Mutating a minibinder against a DUF4298 domain-containing protein

Target, a DUF4298 domain-containing protein from Chloroflexota: MLKVQIKEEYADILDPLQESVDEALHRYALEKVQTRILELEQRAQDWEERYGCSYDLFAYRTATDEEYVKQLDASAATQQWEGDLISWEFDTEALREWRRHLQKLLIK

Starting design, an 88-residue minibinder: GELSEAQRERRARIAASRQFFYIMFAIVARHGLRASDLSDPGIARAVLEEASREYLRLNPGLEENGEHAAQIARSRWPIFAEIVRLMQ

A model of the two together, with the target as the first chain:
Amino acid sequence: MLKVQIKEEYADILDPLQESVDEALHRYALEKVQTRILELEQRAQDWEERYGCSYDLFAYRTATDEEYVKQLDASAATQQWEGDLISWEFDTEALREWRRHLQKLLIK
Amino acid sequence: GELSEAQRERRARIAASRQFFYIMFAIVARHGLRASDLSDPGIARAVLEEASREYLRLNPGLEENGEHAAQIARSRWPIFAEIVRLMQ
Repeated sequence: MLKVQIKEEYADILDPLQESVDEALHRYALEKVQTRILELEQRAQDWEERYGCSYDLFAYRTATDEEYVKQLDASAATQQWEGDLISWEFDTEALREWRRHLQKLLIK
Repeated sequence: GELSEAQRERRARIAASRQFFYIMFAIVARHGLRASDLSDPGIARAVLEEASREYLRLNPGLEENGEHAAQIARSRWPIFAEIVRLMQ
């Protein structure tokens, strides 16, 4: 159990205090998690539109398909694909983590 | 079949870039940095330099891979900073 100090001026407003604080924190955490998920889902959609495939397929093709890589290198629009691959990977991981947080909040 | 030499080299460069980013995330966490701190060019330089040293410590003899990874990180710094924000 974590302890946090709360200004005494809230005690009369947030009566009963413990339950009111728990509800406020739950609402705030839920809002934050949902906002992060929406942002990361938009970024994932942007990557998919840019490359025309899912992250998994993009990662597979760039690792195994020399002709695909030559095509990516040849275009100014996609020549920075290696940095995009890494960025997209971490966006995917971040999205997975925030979705796990959402599950925890909804189960409890 | 077996992977060509070009395929092995590409996979090694991608793996180096991935590890370099993990090292940068660890540095950011260790120093208690917020995403807003990463917009400071001095802090960005310090993180990149520490990550380069740590990469070479973990991967002796792979100096070229480390230099490539650092180049990716520098060219993608605003994206790295945004990912840090989205993870915080």

The site lay on the target's helices. Binder helix 1 ran from target residues T62 to E66, past the hydrophobic W81, L85, I86 and F90, to the acidic E89 and E93. Binder helix 4 met target Q80 to D84 and, near its end, E39, L40, R43 and W98. All structures and binding outcomes here were computed, and none was measured. Each mutant was made from the best design so far and compared with it.

1. S75Q changed a serine in binder helix 4 that had no steady contact with the target. The variant showed unchanged predicted binding. Glutamine made no lasting contact either, probably because even this longer side chain had no partner within reach. The serine stayed.

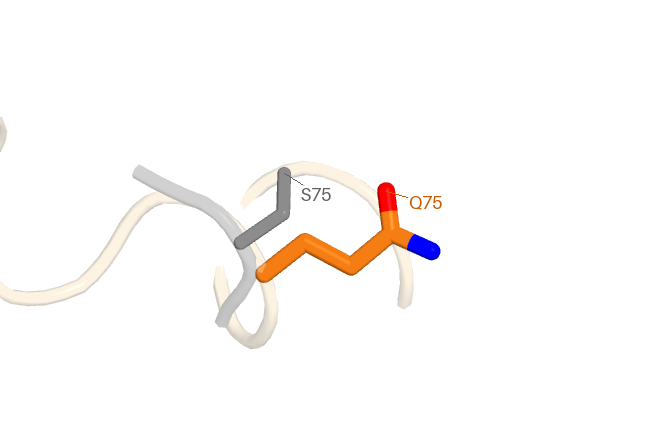
Close-up of S75Q, with the old side chain gray and the new one orange; target residues, blue in these close-ups, are too distant to be drawn here. Dashes in these pictures mark polar contacts in a single prediction; some don't hold up in repeat predictions, and the text doesn't count them.

2. L86F replaced a helix 4 leucine that nestled against target E39, L40 and R43, with its backbone hydrogen-bonded to target W98. Were the binder to take on this mutation, the expected result would be a loss of binding. Phenylalanine kept those contacts and added target R36, while binder I79 reached target S87. The extra contacts did not explain the loss, though a rigid ring may have fitted less comfortably than leucine. The mutation was dropped.

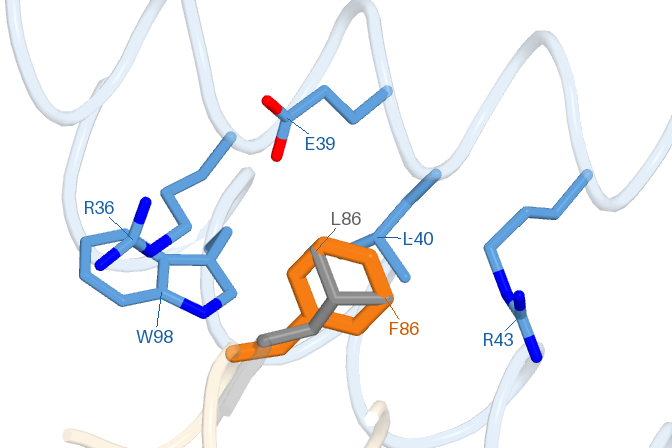
L86F beside target R36, E39, L40, R43 and W98.

3. I14L altered a helix 1 isoleucine that rested on target W81 and L85. It left the design an equally good binder in the predictions. Leucine held both partners and also touched target E82. The two isomers presumably covered this hydrophobic patch about equally well, and isoleucine was retained.

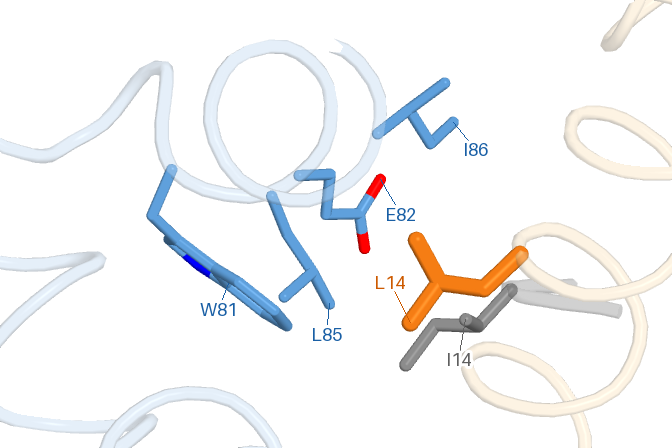
I14L with target W81, E82, L85 and I86.

4. L86Q put a polar amide in place of the binder leucine lying against target E39, L40 and R43. The variant showed greatly reduced predicted binding. It could not be placed reliably on the target, so its contacts were unknown. Target L40 and the carbon stems of E39 and R43 likely favored a nonpolar neighbor, since burying an amide without hydrogen-bond partners is costly. Leucine stayed.

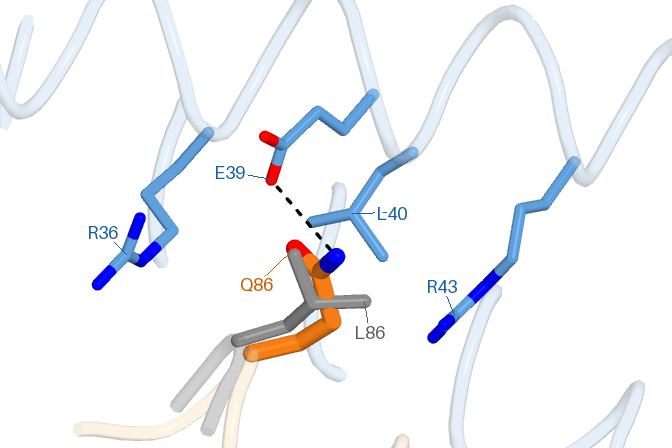
L86Q with target R36, E39, L40 and R43.

5. F21R exchanged a helix 1 phenylalanine that sat against target I86 and F90. With this mutation, the result would be a predicted loss of binding. Arginine still touched both and hydrogen-bonded to target S87. Elsewhere, binder L86 gained contact with target R36, and binder R76 lost its packing against target G83. The new hydrogen bond probably did not repay the cost of holding a charge beside hydrophobic residues, and the mutant was set aside.

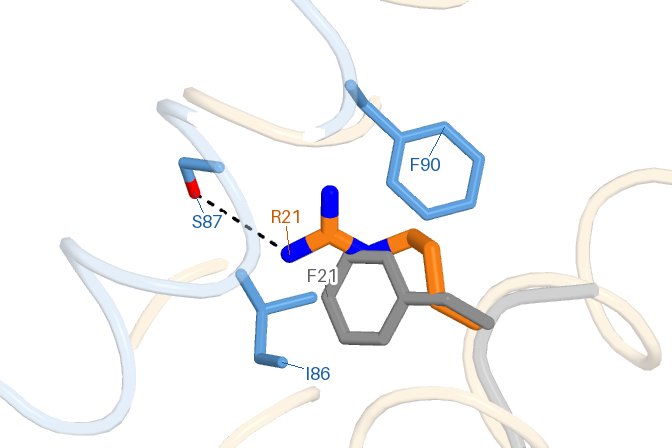
F21R next to target I86, S87 and F90.

6. F25Y added a hydroxyl to a helix 1 ring that touched target F90. The design was left about as good a binder by prediction. Tyrosine had no steady target contact, while binder M87 picked up target A94. Either the original ring contact mattered little or the new contact offset its loss. Phenylalanine remained.

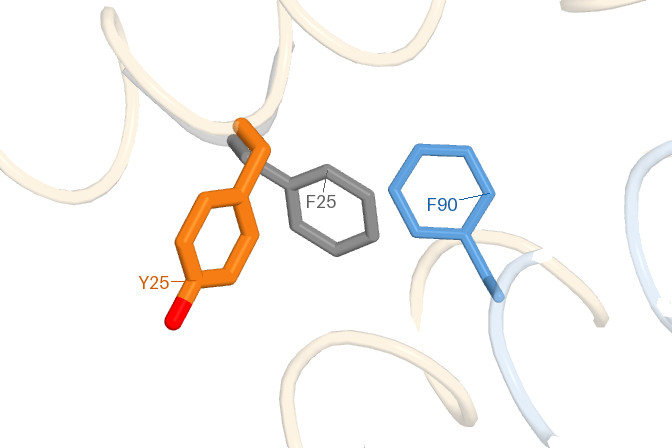
F25Y and target F90.

7. I72V shortened a helix 4 isoleucine that only grazed target E82 and G83. The variant showed essentially unchanged computed binding. Valine settled against target E82, and binder R76 added packing against target Q80. A residue so marginal to the interface could apparently spare a carbon. The mutation was not carried forward.

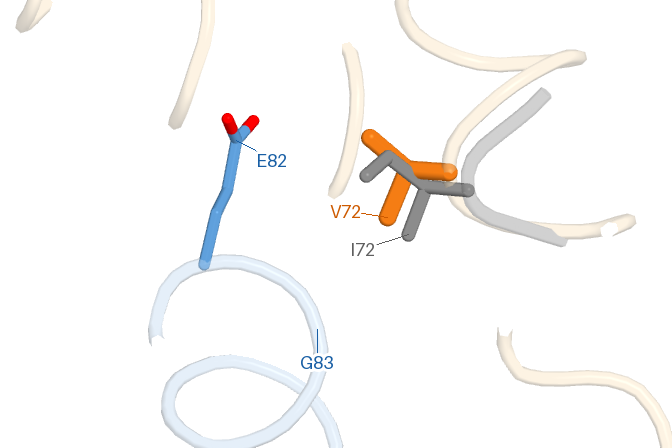
I72V near target E82 and G83.

8. F21M substituted methionine for the binder ring that lay against target I86 and F90. Were the binder to adopt it, the predicted result would be an improvement in binding. Methionine kept both partners. Binder R76 gained hydrogen bonds to target S87 and the backbone of target G83, and binder M87 met target A94. Flexible like arginine but uncharged, methionine may have suited the hydrophobic patch while letting helix 4 settle better than the stiff ring had. This mutant became the best design so far.

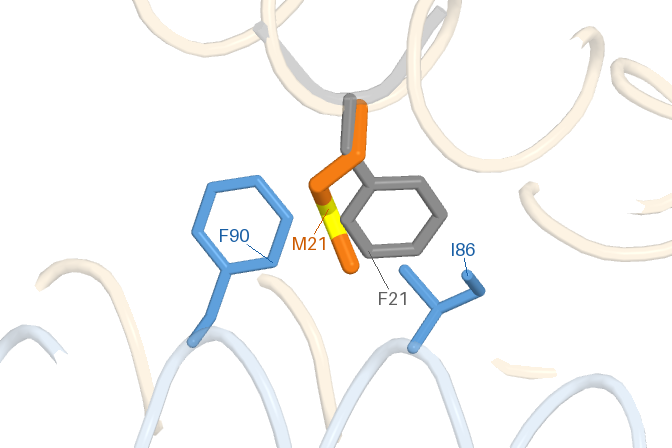
F21M against target I86 and F90.

9. S75Q was tried again, now alongside M21, at a binder serine that still had no steady target contact. It left the design an equally strong binder in the model. Glutamine again found no partner, suggesting that this position lay outside the interface in both backgrounds. Serine was kept.

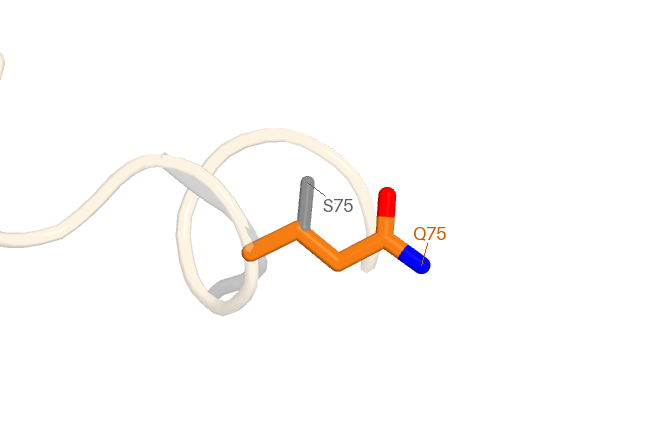
S75Q, with no target residue near enough to be drawn.

10. R10H replaced a well-connected arginine in binder helix 1. It had hydrogen-bonded to the backbone of target T62 and A63, formed a salt bridge with target E66, and leaned on target V69 and W81. The variant showed sharply reduced predicted binding. Histidine retained only the packing against V69 and W81, and the contacts that binder R76 and M87 had gained with F21M disappeared. Shorter and mostly neutral, histidine probably lacked the reach and charge to anchor this end of the helix. Arginine stayed.

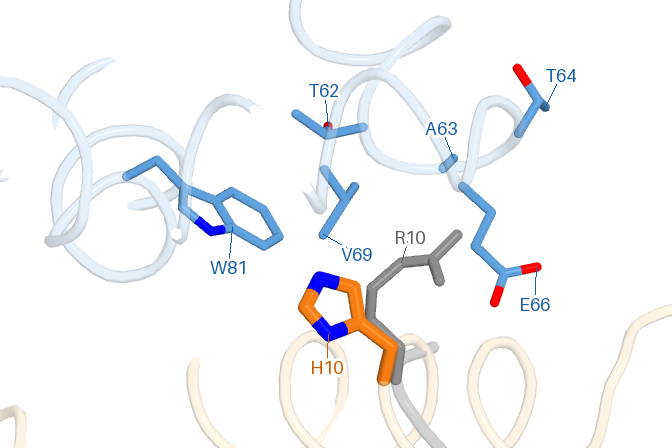
R10H among target T62, A63, T64, E66, V69 and W81.

11. Y22W enlarged a helix 1 tyrosine that, in the best design so far, rested on target F90. Making this swap would bring no real change in expected binding. Tryptophan touched the same residue and gained no other partner, so the extra aromatic surface seemed to go unused. It was not adopted.

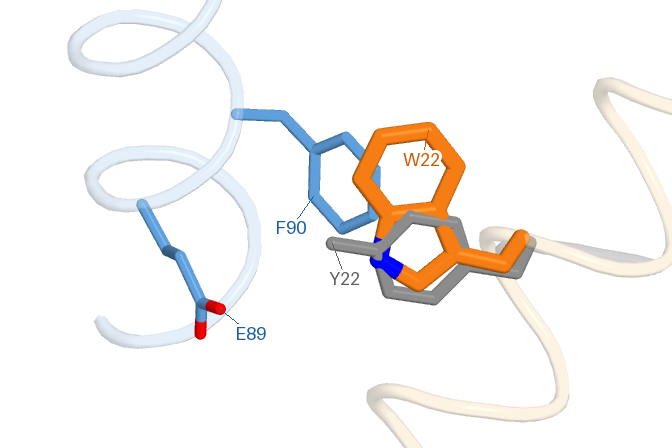
Y22W beside target E89 and F90.

12. E82R reversed the charge of a glutamate in binder helix 4 that just brushed target R43. It left the design a weaker binder in the predictions. The new arginine lay against target R43, bringing positive charges together, and binder H68 lost its packing against the target's own E82. Repulsion was the likely cause, showing how a residue with little contact can still be a poor place for the opposite charge. The glutamate remained.

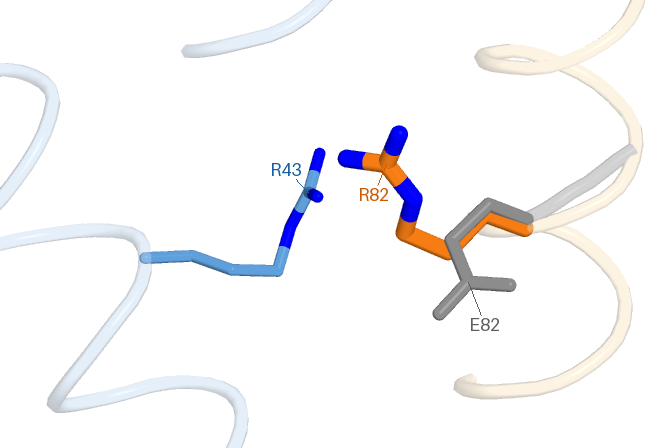
Binder mutation E82R with target R43.

13. L86F was revisited with M21 present, the binder leucine still lying against target E39, L40 and R43 and bonding through its backbone to target W98. The variant showed much weaker predicted binding. Phenylalanine preserved all these contacts, but binder I83 lost its hold on target S87. The bulkier ring may have nudged helix 4 out of place, although the contacts hardly accounted for so large a drop. Leucine was kept again.

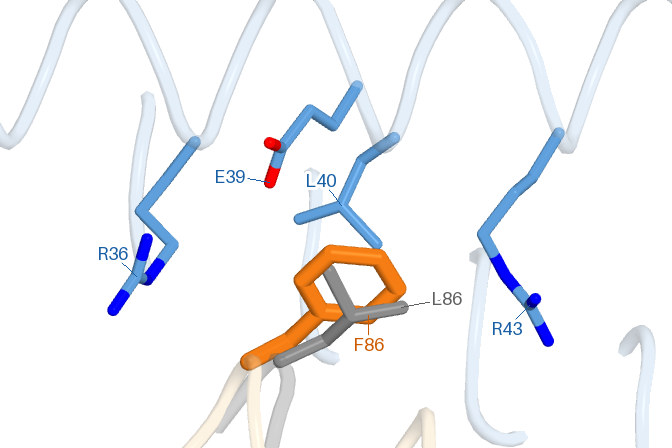
L86F with target R36, E39, L40 and R43.

14. R85Y removed a helix 4 arginine that formed a salt bridge with target E39 but also sat near the like-charged target R36. Were the binder to carry it, no change in binding would be expected. Tyrosine lay along target R36 and hydrogen-bonded to it, while binder E82 formed a salt bridge with target R43. These gains and the relief from repulsion plausibly balanced the lost bridge to E39. Arginine was retained.

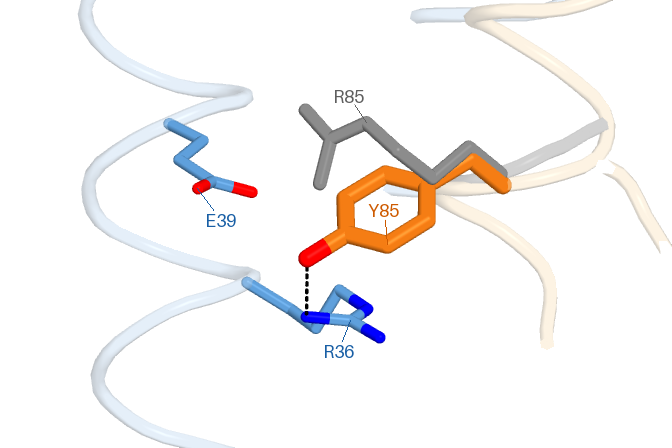
R85Y near target R36 and E39.

15. Y22R placed a positive charge on the helix 1 position whose tyrosine touched target F90. It left the design a stronger binder by prediction. Arginine kept that contact and formed salt bridges with target E89 and E93. Binder R10 also switched from target E66 to target D73 and E82, while binder H68 let go of target E82. Arginine probably suited this spot because its carbon stem could lie on the ring while its tip reached acids, which tryptophan could not pair with in that way. The F21M/Y22R mutant became the best design so far.

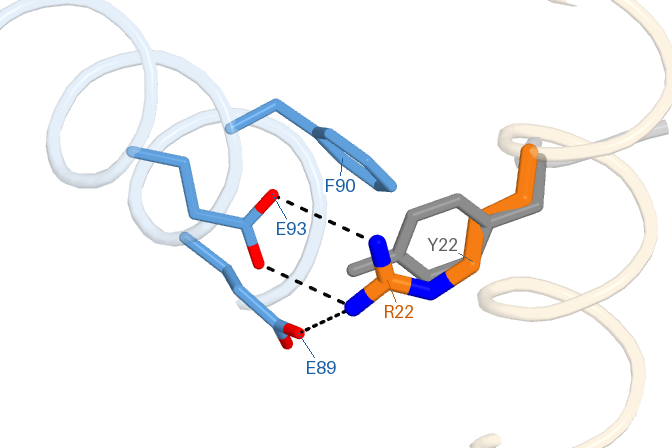
Y22R with target E89, F90 and E93.

16. F25L traded the binder ring touching target F90 for a smaller aliphatic side chain. The variant showed unchanged binding in the model. Leucine maintained the contact. Together with the earlier tyrosine mutant, this suggested a tolerant position at the rim of the interface. Phenylalanine stayed.

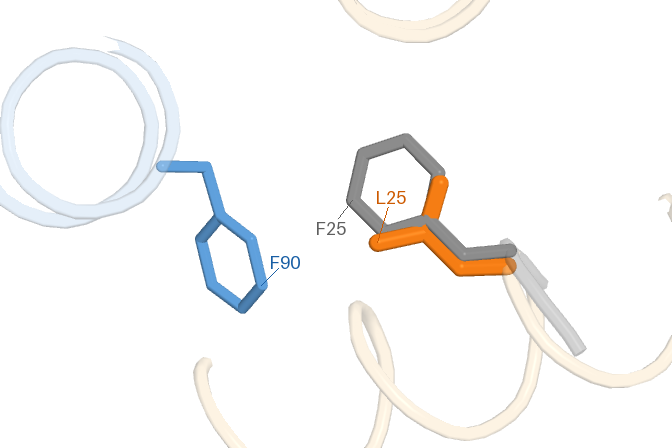
F25L alongside target F90.

17. I14F introduced a ring where the binder isoleucine now rested on target W81, E82 and L85. Taking it on would bring a large predicted loss of binding. Phenylalanine touched target L85 and I86 but no longer W81 or E82. Binder R10 left target D73 and E82 and returned to T62 and E66, while binder S17 touched target I86. The ring was probably too large for the space beside W81 and shifted the helix. It was discarded.

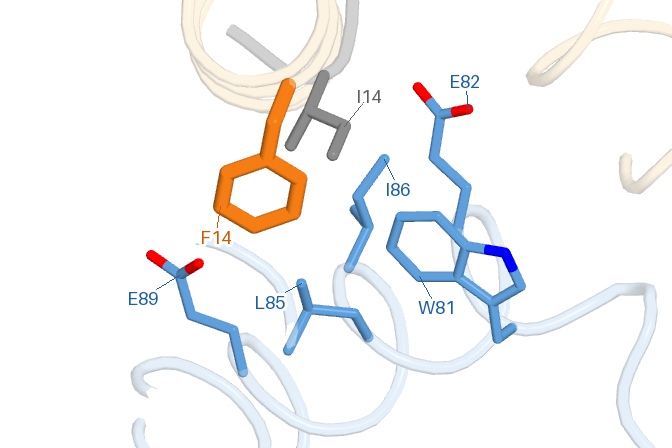
I14F among target W81, E82, L85, I86 and E89.

18. R10D put a short acid in place of the binder arginine, which now formed salt bridges with target D73 and E82 and lay against target W81. It left the design a far weaker binder in the predictions. No dependable placement on the target emerged, so no new contacts could be read. Aspartate presumably lacked arginine's reach, as histidine had, and would also be repelled by the nearby acids. Arginine was kept.

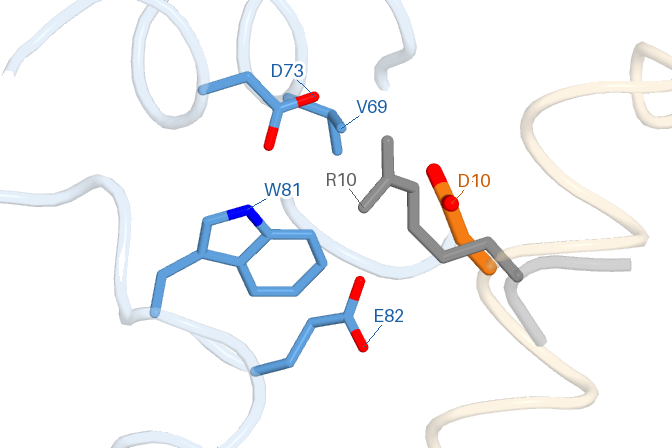
R10D, overlaid on the earlier design's pose, with target V69, D73, W81 and E82.

19. I14V trimmed the binder isoleucine that contacted target W81, E82 and L85. The variant showed about the same predicted binding. Valine kept W81 and E82 but lost L85. Binder R10 released target E82, which hydrogen-bonded to binder S17 and H68 instead. Like leucine and unlike phenylalanine, valine stayed against target W81, suggesting that a compact aliphatic side chain was enough. Isoleucine remained.

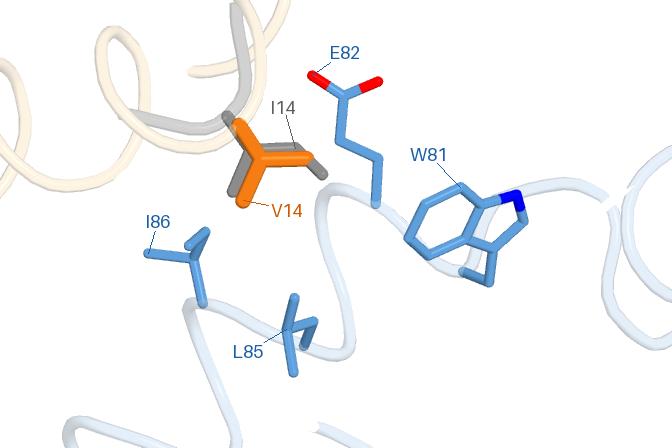
I14V with target W81, E82, L85 and I86.

The best design overall carried F21M/Y22R. It was predicted to bind far better than the starting design, and its interface was modelled with confidence.

Final design: GELSEAQRERRARIAASRQFMRIMFAIVARHGLRASDLSDPGIARAVLEEASREYLRLNPGLEENGEHAAQIARSRWPIFAEIVRLMQ

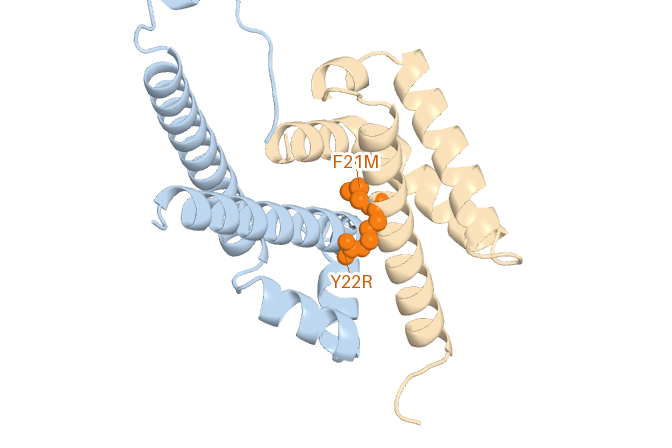
The whole final complex, with the target pale blue, the binder pale orange and the side chains that differ from the start as orange spheres.

For this target, the predictions favored hydrophobic side chains of moderate size, supported by arginines facing acidic patches. Binder position 14 needed a compact aliphatic residue against target W81, and position 21 did best with methionine against target I86 and F90. Binder position 86 preferred leucine against target E39, L40 and R43. Arginine was favored at binder position 10, among target E66, D73 and E82, and at position 22, facing target E89 and E93. Binder R18 and R76 also formed salt bridges, with target E89 and D84 respectively, but were never mutated.

Binder positions 25, 72, 75 and 85 tolerated the substitutions tried, with no predicted gain. The changes to avoid, by these predictions, were phenylalanine at binder position 14 or 86, glutamine at 86, histidine or aspartate at 10, and a positive charge on the hydrophobic patch at 21 or opposite target R43 at 82.